Nanobody variants against the PqqD chaperone

The target is PqqD, the peptide chaperone of pyrroloquinoline quinone biosynthesis, from Acidobacteriaceae: MIDTSNRVPQLARGCRVQSRNEDETVLLIPEGLLRLKGAAAEILAFVDGQRTVSQITDALQAQYPPEAHAQIAQEVDGFLRSLHQRSVLLFKEA

The starting binder is a 121-residue nanobody (VHH): QVQLQESGGGLVQAGGSLRLSCAASGRISEFFRMGWYRQAPGKERELVATITNSGSINYADSVRGRFTIARDNAKNTVYLQMNSLNPEDTAVYYCNAVLRYELLGVELGYWGQGTQVTVSS

The predicted pose of the binder on its target:
Amino acid sequence: MIDTSNRVPQLARGCRVQSRNEDETVLLIPEGLLRLKGAAAEILAFVDGQRTVSQITDALQAQYPPEAHAQIAQEVDGFLRSLHQRSVLLFKEA
Amino acid sequence: QVQLQESGGGLVQAGGSLRLSCAASGRISEFFRMGWYRQAPGKERELVATITNSGSINYADSVRGRFTIARDNAKNTVYLQMNSLNPEDTAVYYCNAVLRYELLGVELGYWGQGTQVTVSS
Repeated sequence: MIDTSNRVPQLARGCRVQSRNEDETVLLIPEGLLRLKGAAAEILAFVDGQRTVSQITDALQAQYPPEAHAQIAQEVDGFLRSLHQRSVLLFKEA
Repeated sequence: QVQLQESGGGLVQAGGSLRLSCAASGRISEFFRMGWYRQAPGKERELVATITNSGSINYADSVRGRFTIARDNAKNTVYLQMNSLNPEDTAVYYCNAVLRYELLGVELGYWGQGTQVTVSS
């Protein structure tokens, strides 16, 4: 398993986040759309082609008690890797 | 890569039975929820049945009492036993599986390619 904490995630070509109303955010992809639930939209707001996975994780951890931080790191990593597996997201070096 | 493969569809006479299977392959976390949806020509895809990793089950009213969903977590497989089939059950049946990231509440869904079920009168 490659450590991606120092890599910079970036949405793949043809993919973008769109707010459709106050409570509905989607990820547009060439095959259609994915509805974003929970903190997915917030995570993807930090996916800007400049922040590393570690920096994205730090930003989210700041909103939670320290006891949650390890799990947040695992969940951010897992979500971003799942999007990478679907070719929606790329990782590049910092 | 996670892939969902349906099997068990086909042609059956009214009153008959079919059993659908859906196996998940690839690098796999335990899915929070697995289930079946169906889409008849010209209609929207609709829920048939779901089952969570804790065993909570939900059925569409139109299939309650006739269909039974079950899952085998060790095999990452979900089954749909369909009894007392009628022509209205004719559709493409799609397997669905959902990963859930519990703390952040993020869900990510996967779909199979679908299997045709045709019920003749």

The site combines a helical face of the target, from Ala68 to Arg86, with the stretch around Lys37 to Ala40. The nanobody meets it through CDR3, at positions 101 to 110. Numbering is sequential along each chain and follows no antibody scheme. All structures and outcomes here reflect a computed view of the interface, and none is measured. Each variant is made from the best design so far, called the reference, and compared with it.

G109A adds a methyl group to a binder glycine whose backbone hydrogen-bonds to target Arg86. The replacement is predicted to strengthen binding and enters the reference. Ala109 keeps that bond and adds no contact, so the gain may come from a less flexible backbone.

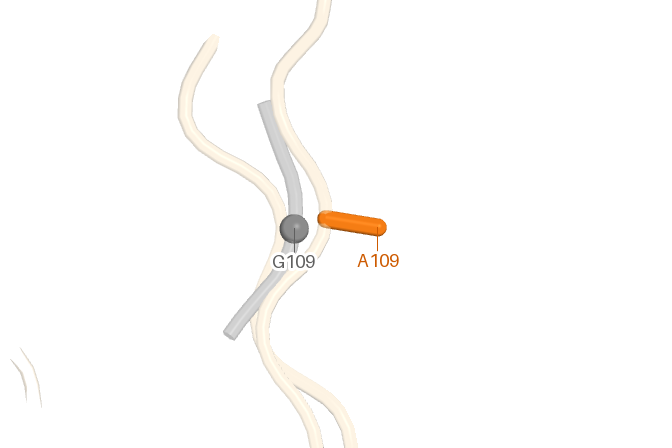
G109A, with old in gray and new in orange; target residues, blue in other close-ups, are too distant to appear. Dashes in these pictures mark polar contacts in a single prediction; the text goes by what most predictions agree on, which may be fewer bonds.

V106A shortens a binder side chain that rests against target Ala39, Ala40 and Phe79. Its predicted affinity trails far behind that of the reference. The binder can no longer be placed reliably, plausibly because alanine leaves this hydrophobic patch underfilled.

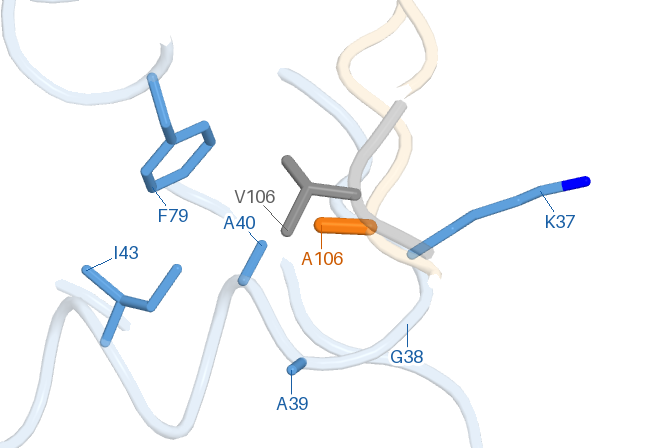
V106A beside target Ala39, Ala40, Ile43 and Phe79.

L99E puts a charge at binder Leu99, which has no consistent target contact. The variant is computed to be affinity-lowering and is set aside. Glu99 hydrogen-bonds to target Ser82, while binder Leu104 loses contact with target Tyr64. The new bond may not repay that loss and the cost of removing water from a carboxylate.

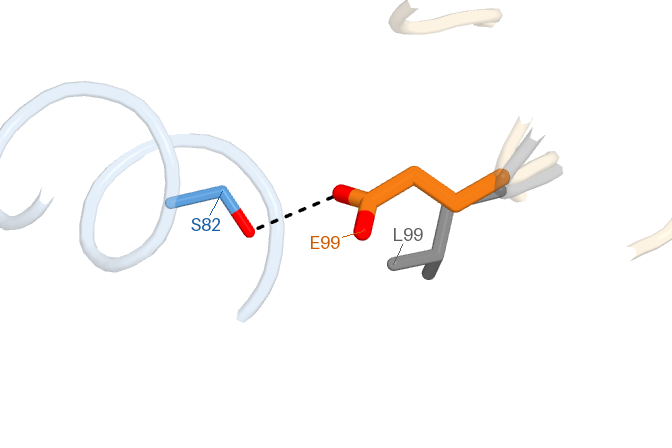
L99E beside target Ser82.

Y110K replaces the binder ring that lies against target Arg86. Given this replacement, the nanobody is expected to bind far worse. No dependable pose emerges. Lysine gives up the flat surface and brings a positive charge near arginine, and either could be responsible.

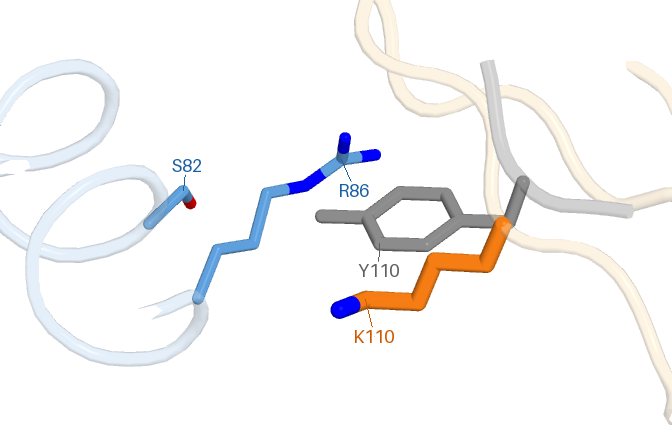
Y110K with target Ser82 and Arg86.

G105D adds an acidic side chain where binder Gly105 only grazes target Lys37 and Gly38. The result is modelled as a looser binder than the reference. Asp105 contacts Gly38 and forms a backbone hydrogen bond with it, and binder Leu104 reaches target Val76. These added contacts do not explain the decline.

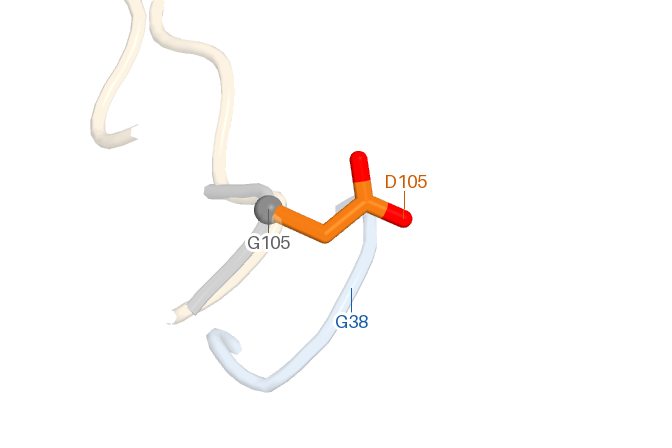
G105D next to target Gly38.

L108I moves the branch point of a binder side chain that touches target Phe79. This greatly weakens predicted binding, and the complex has no well-defined arrangement. Since the two residues match in size and are both hydrophobic, shape or backbone preference probably matters here.

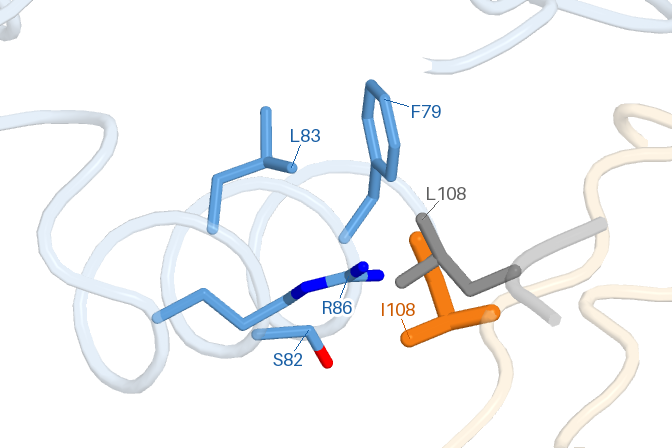
L108I among target Phe79, Ser82, Leu83 and Arg86.

E102N alters binder Glu102, whose backbone hydrogen-bonds to target Glu75. The computed affinity falls far below the reference's, and the binder's placement becomes uncertain. A backbone contact does not explain such sensitivity to the side chain, though asparagine might favor another loop conformation.

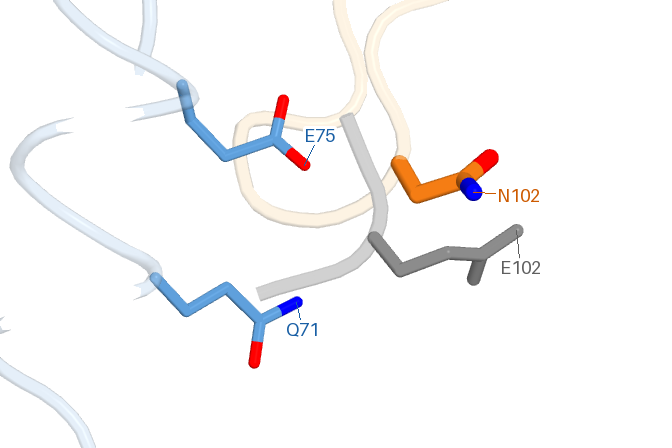
E102N near target Gln71 and Glu75.

Y101S removes a binder ring that covers target Glu75, Gly78 and Phe79 and hydrogen-bonds to Ser82 and the Gly78 backbone. The variant is predicted to be strongly affinity-lowering. It finds no convincing position, probably because serine offers a hydroxyl without the ring's reach or packing surface.

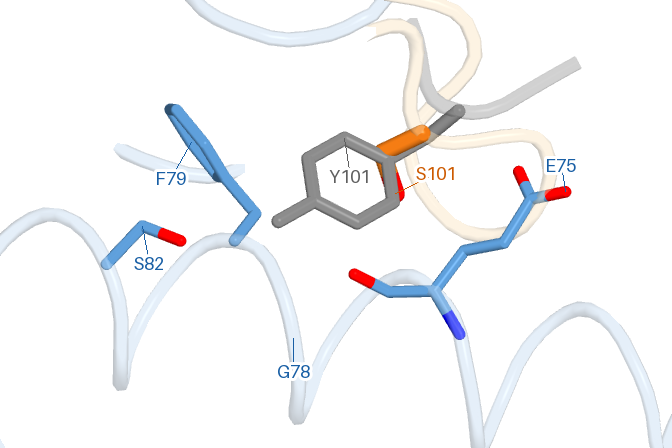
Y101S laid onto the reference pose, with target Glu75, Gly78, Phe79 and Ser82.

Y101D and V106I together replace that same ring and enlarge the binder valine touching target Ala39, Ala40 and Phe79. With both, the nanobody is expected to bind much worse, and its pose is unresolved. Trading the ring for an acid near target Glu75 is a likely cause, although the two effects are not separated.

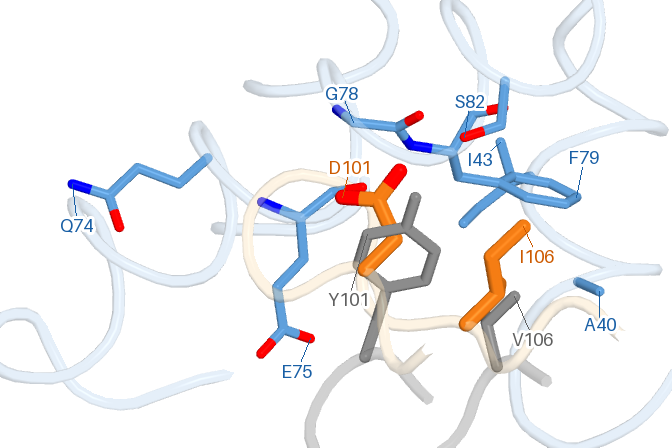
Y101D and V106I laid onto the reference pose, near target Ala40, Ile43, Glu75 and Phe79.

T52S, Y101F and L104I come together. Binder Thr52, in CDR2, has no stable contact, and Tyr101 lies on the target helix. Binder Leu104 touches target Ala39, Tyr64 and Glu75, with backbone bonds to Ala39 and Glu75. The combination is modelled as a looser binder than the reference.

Ser52 still makes no steady contact, Phe101 keeps the ring's packing without its hydrogen bonds, and Ile104 exchanges target Tyr64 for Ile43. Binder Gln1 gains a bond to the target Gln85 backbone, while binder Val106 and Glu107 lose their packing against target Ala39 and Lys37, respectively. No single replacement can be blamed.

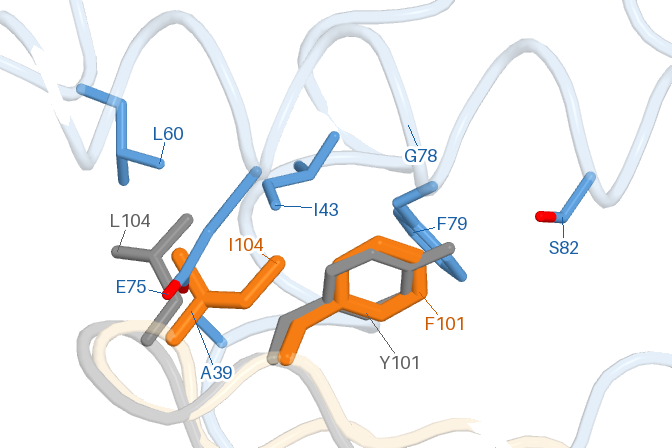
Y101F and L104I with target Ala39, Ile43, Glu75 and Phe79.

L99E, E102P and V106I change the binder's uncontacted Leu99, the Glu102 bonded to target Glu75, and the Val106 resting on target Ala39, Ala40 and Phe79. Together they strengthen predicted binding, and all three are carried forward.

Glu99 bonds to target Ser82 as binder Tyr101 releases it, Pro102 leans on Glu75 in place of the backbone bond, and Ile106 keeps valine's partners. Binder Leu104 leaves target Tyr64 for Ile43, Ile72 and Val76, and binder Glu107 stops packing against target Lys37. L99E alone is unfavorable, so the gain appears to need its companions, perhaps through proline stiffening the loop.

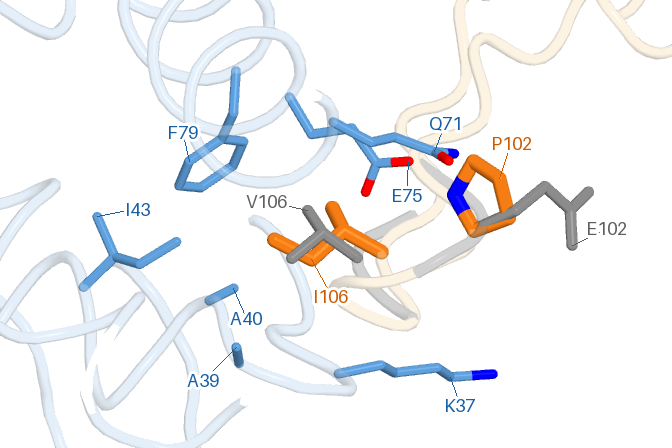
E102P and V106I with target Ala39, Ala40, Gln71, Glu75 and Phe79.

A109P restricts the binder backbone where Ala109 hydrogen-bonds to target Arg86. Its predicted affinity exceeds that of the reference, and it is kept. Pro109 retains the bond and touches target Leu34. Binder Leu108 gains target Arg86, while binder Leu104 loses target Ile72. The progression from glycine through alanine to proline suggests that rigidity and some nonpolar surface suit this position.

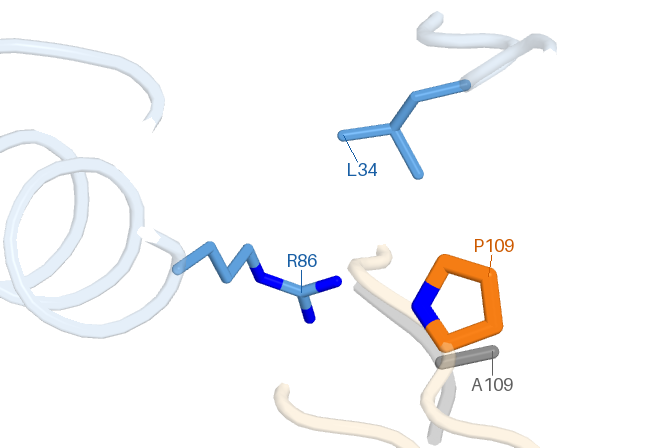
A109P with target Leu34 and Arg86.

P102S, L104T and I106Y alter three binder contacts: Pro102 with target Glu75, Leu104 with target Ala39, Ile43, Glu75 and Val76, and Ile106 with target Ala40 and Phe79. The variant is computed to be sharply affinity-lowering and has no trustworthy pose. A looser loop, lost hydrophobic surface and crowding by tyrosine could each contribute.

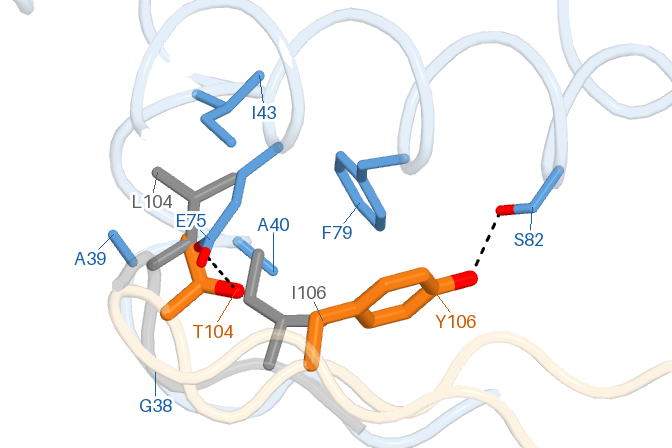
L104T and I106Y near target Ala39, Ala40, Ile43, Glu75 and Phe79.

L104F enlarges the binder leucine lying among target Ala39, Ile43, Glu75 and Val76. With it, the nanobody is expected to bind about as well as before, so the reference keeps leucine. Phe104 retains both backbone bonds, stops packing against Ala39 and reaches target Glu42, Leu60 and Ile72. Neighboring binder residues also gain contacts, but the cost of fitting the ring may cancel these gains.

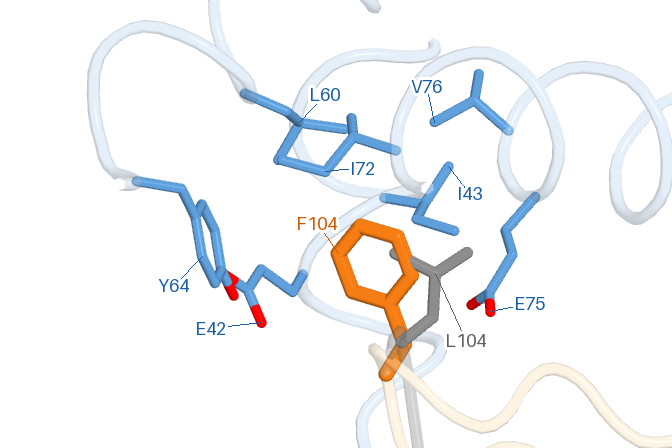
L104F among target Glu42, Ile43, Leu60, Ile72 and Val76.

Y101F and I106V trim two binder residues. Tyr101 covers target Glu75, Gly78 and Phe79 and bonds to the Gly78 backbone, while Ile106 touches target Ala40 and Phe79. The pair gives a tighter predicted binder and becomes the reference.

Phe101 preserves the ring contacts, and Val106 adds target Leu36. Binder Glu107 now touches target Lys37 and pairs with its backbone, binder Pro109 reaches target Arg35, and binder Leu104 lets go of target Ala39. The loop seems to settle toward the target's strand. The hydroxyl may be dispensable with binder Glu99 holding target Ser82, but neither replacement is tested alone.

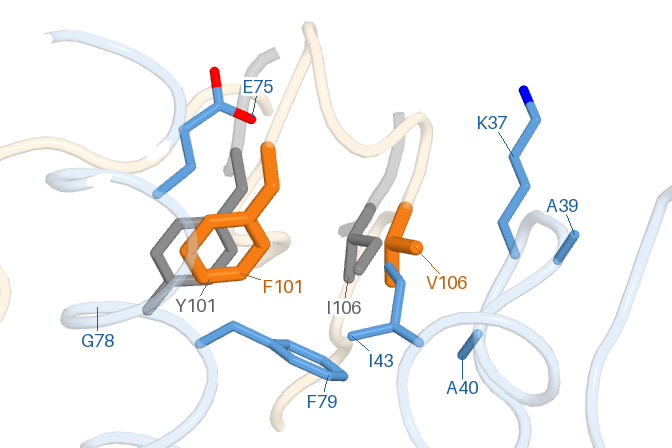
Y101F and I106V with target Lys37, Ala40, Glu75, Gly78 and Phe79.

P102E restores glutamate where binder Pro102 leans on target Glu75. It weakens predicted binding and is dropped. The backbone bond to Glu75 returns, as do the loop's contacts with target Ala39, but binder Glu107 loses target Lys37 and binder Leu108 loses target Leu34. This suggests that proline helps hold the loop against the strand.

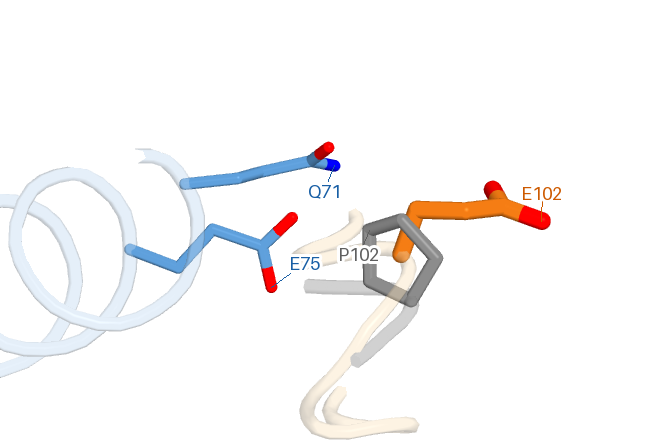
P102E beside target Gln71 and Glu75.

P102R puts a positive charge in place of the same proline against target Glu75. Its modelled affinity trails the reference's. Arg102 makes a backbone bond to Glu75 but no salt bridge. The loop regains target Ala39, and binder Leu108 touches target Phe79, yet the same Lys37 and Leu34 contacts disappear. With opposite charges behaving alike, loss of proline is the likelier cause.

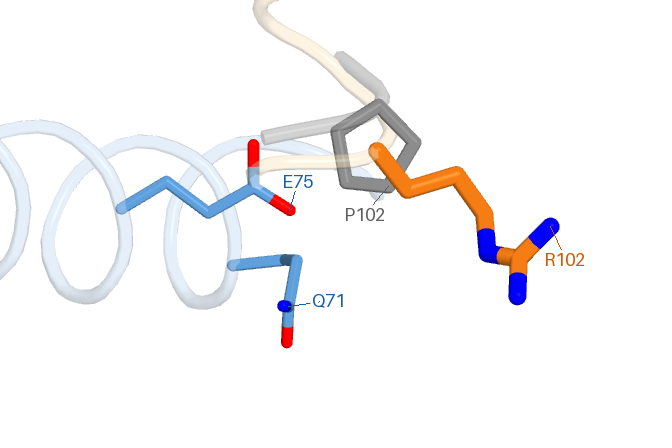
P102R beside target Gln71 and Glu75.

L104F is now made alongside binder Phe101 and Val106, where Leu104 touches target Ile43, Glu75 and Val76. Here the variant is predicted to be strongly affinity-lowering, and leucine stays. Phe104 adds target Glu42, Leu60, Tyr64 and Ile72 and a backbone bond to Ala39, but leaves Val76. Binder Leu103 loses its bond to Tyr64 and its packing against Glu75, and binder Pro109 loses target Arg35. A ring tolerated in the earlier background may displace this version of the loop.

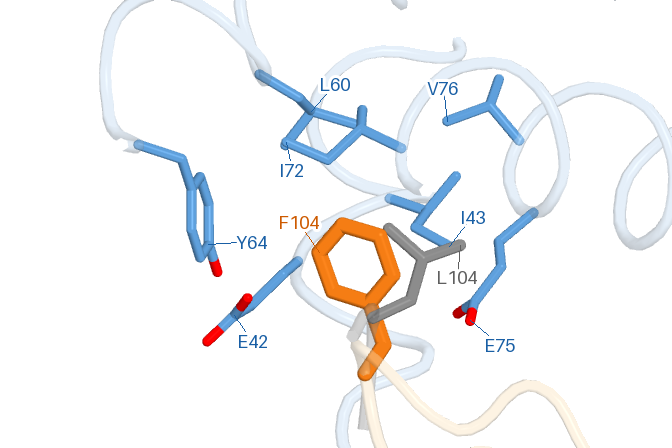
L104F among target Glu42, Ile43, Leu60, Tyr64 and Ile72.

R27G removes a binder CDR1 side chain that hydrogen-bonds to target Ser82. The result is a looser predicted binder than the reference. Gly27 has no lasting contact. Binder Glu107 loses its backbone bond to target Lys37, binder Leu108 trades target Leu34 and Leu36 for Phe79, and binder Leu104 bonds to target Ala39 again. Arg27 may therefore help orient the nanobody as a whole.

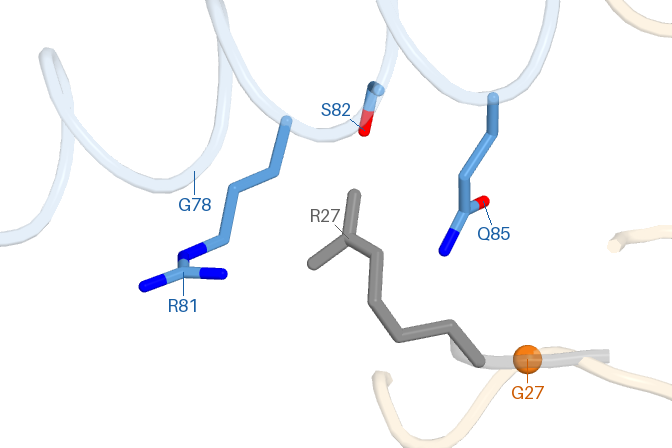
R27G with target Gly78, Arg81, Ser82 and Gln85.

The best design overall carries L99E, Y101F, E102P and G109P relative to the start. Its interface is confidently modelled, and it is predicted to bind far better than the starting nanobody.

Its sequence is: QVQLQESGGGLVQAGGSLRLSCAASGRISEFFRMGWYRQAPGKERELVATITNSGSINYADSVRGRFTIARDNAKNTVYLQMNSLNPEDTAVYYCNAVERFPLLGVELPYWGQGTQVTVSS

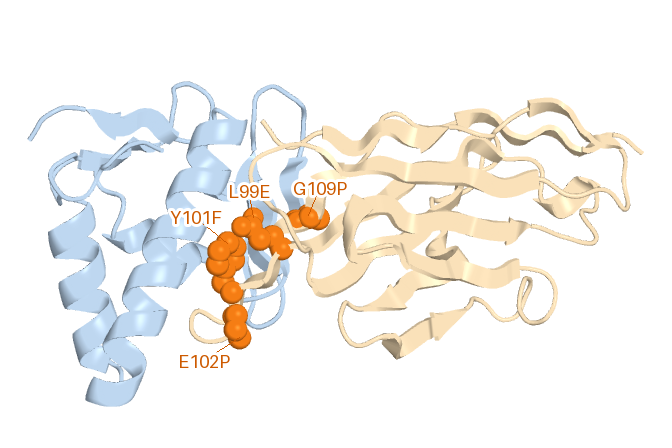
The final complex, with the target pale blue, the binder pale orange and side chains that differ from the start as orange spheres.

For this target, the predictions favor a stiff, largely hydrophobic CDR3 spanning the helical face and the Leu34 to Lys37 strand. On the helical side, they favor an aromatic ring at binder position 101 over target Gly78 and Phe79, and leucine at 104 against target Ile43 and Val76. Binder Leu103, never varied, covers target Gln71 and Ile72, and the backbones of both leucines bond to target Glu75. Toward the strand, the preferred binder residues are valine or isoleucine at 106, leucine at 108 and tyrosine at 110, with Glu107 pairing its backbone with target Lys37. Prolines at 102 and 109 appear to set the loop's shape, and binder Arg27, Glu99 and Tyr110 supply hydrogen bonds to target Ser82.

The predictions disfavor small or acidic residues in place of the ring at binder position 101, alanine at 106, isoleucine at 108, lysine at 110, aspartate for Gly105, and glycine for Arg27. Asparagine, glutamate and arginine are poorer choices at 102, and phenylalanine at 104 is neutral at best. Extra contacts alone are a poor guide to predicted affinity, since a replacement's value depends on the rest of the loop.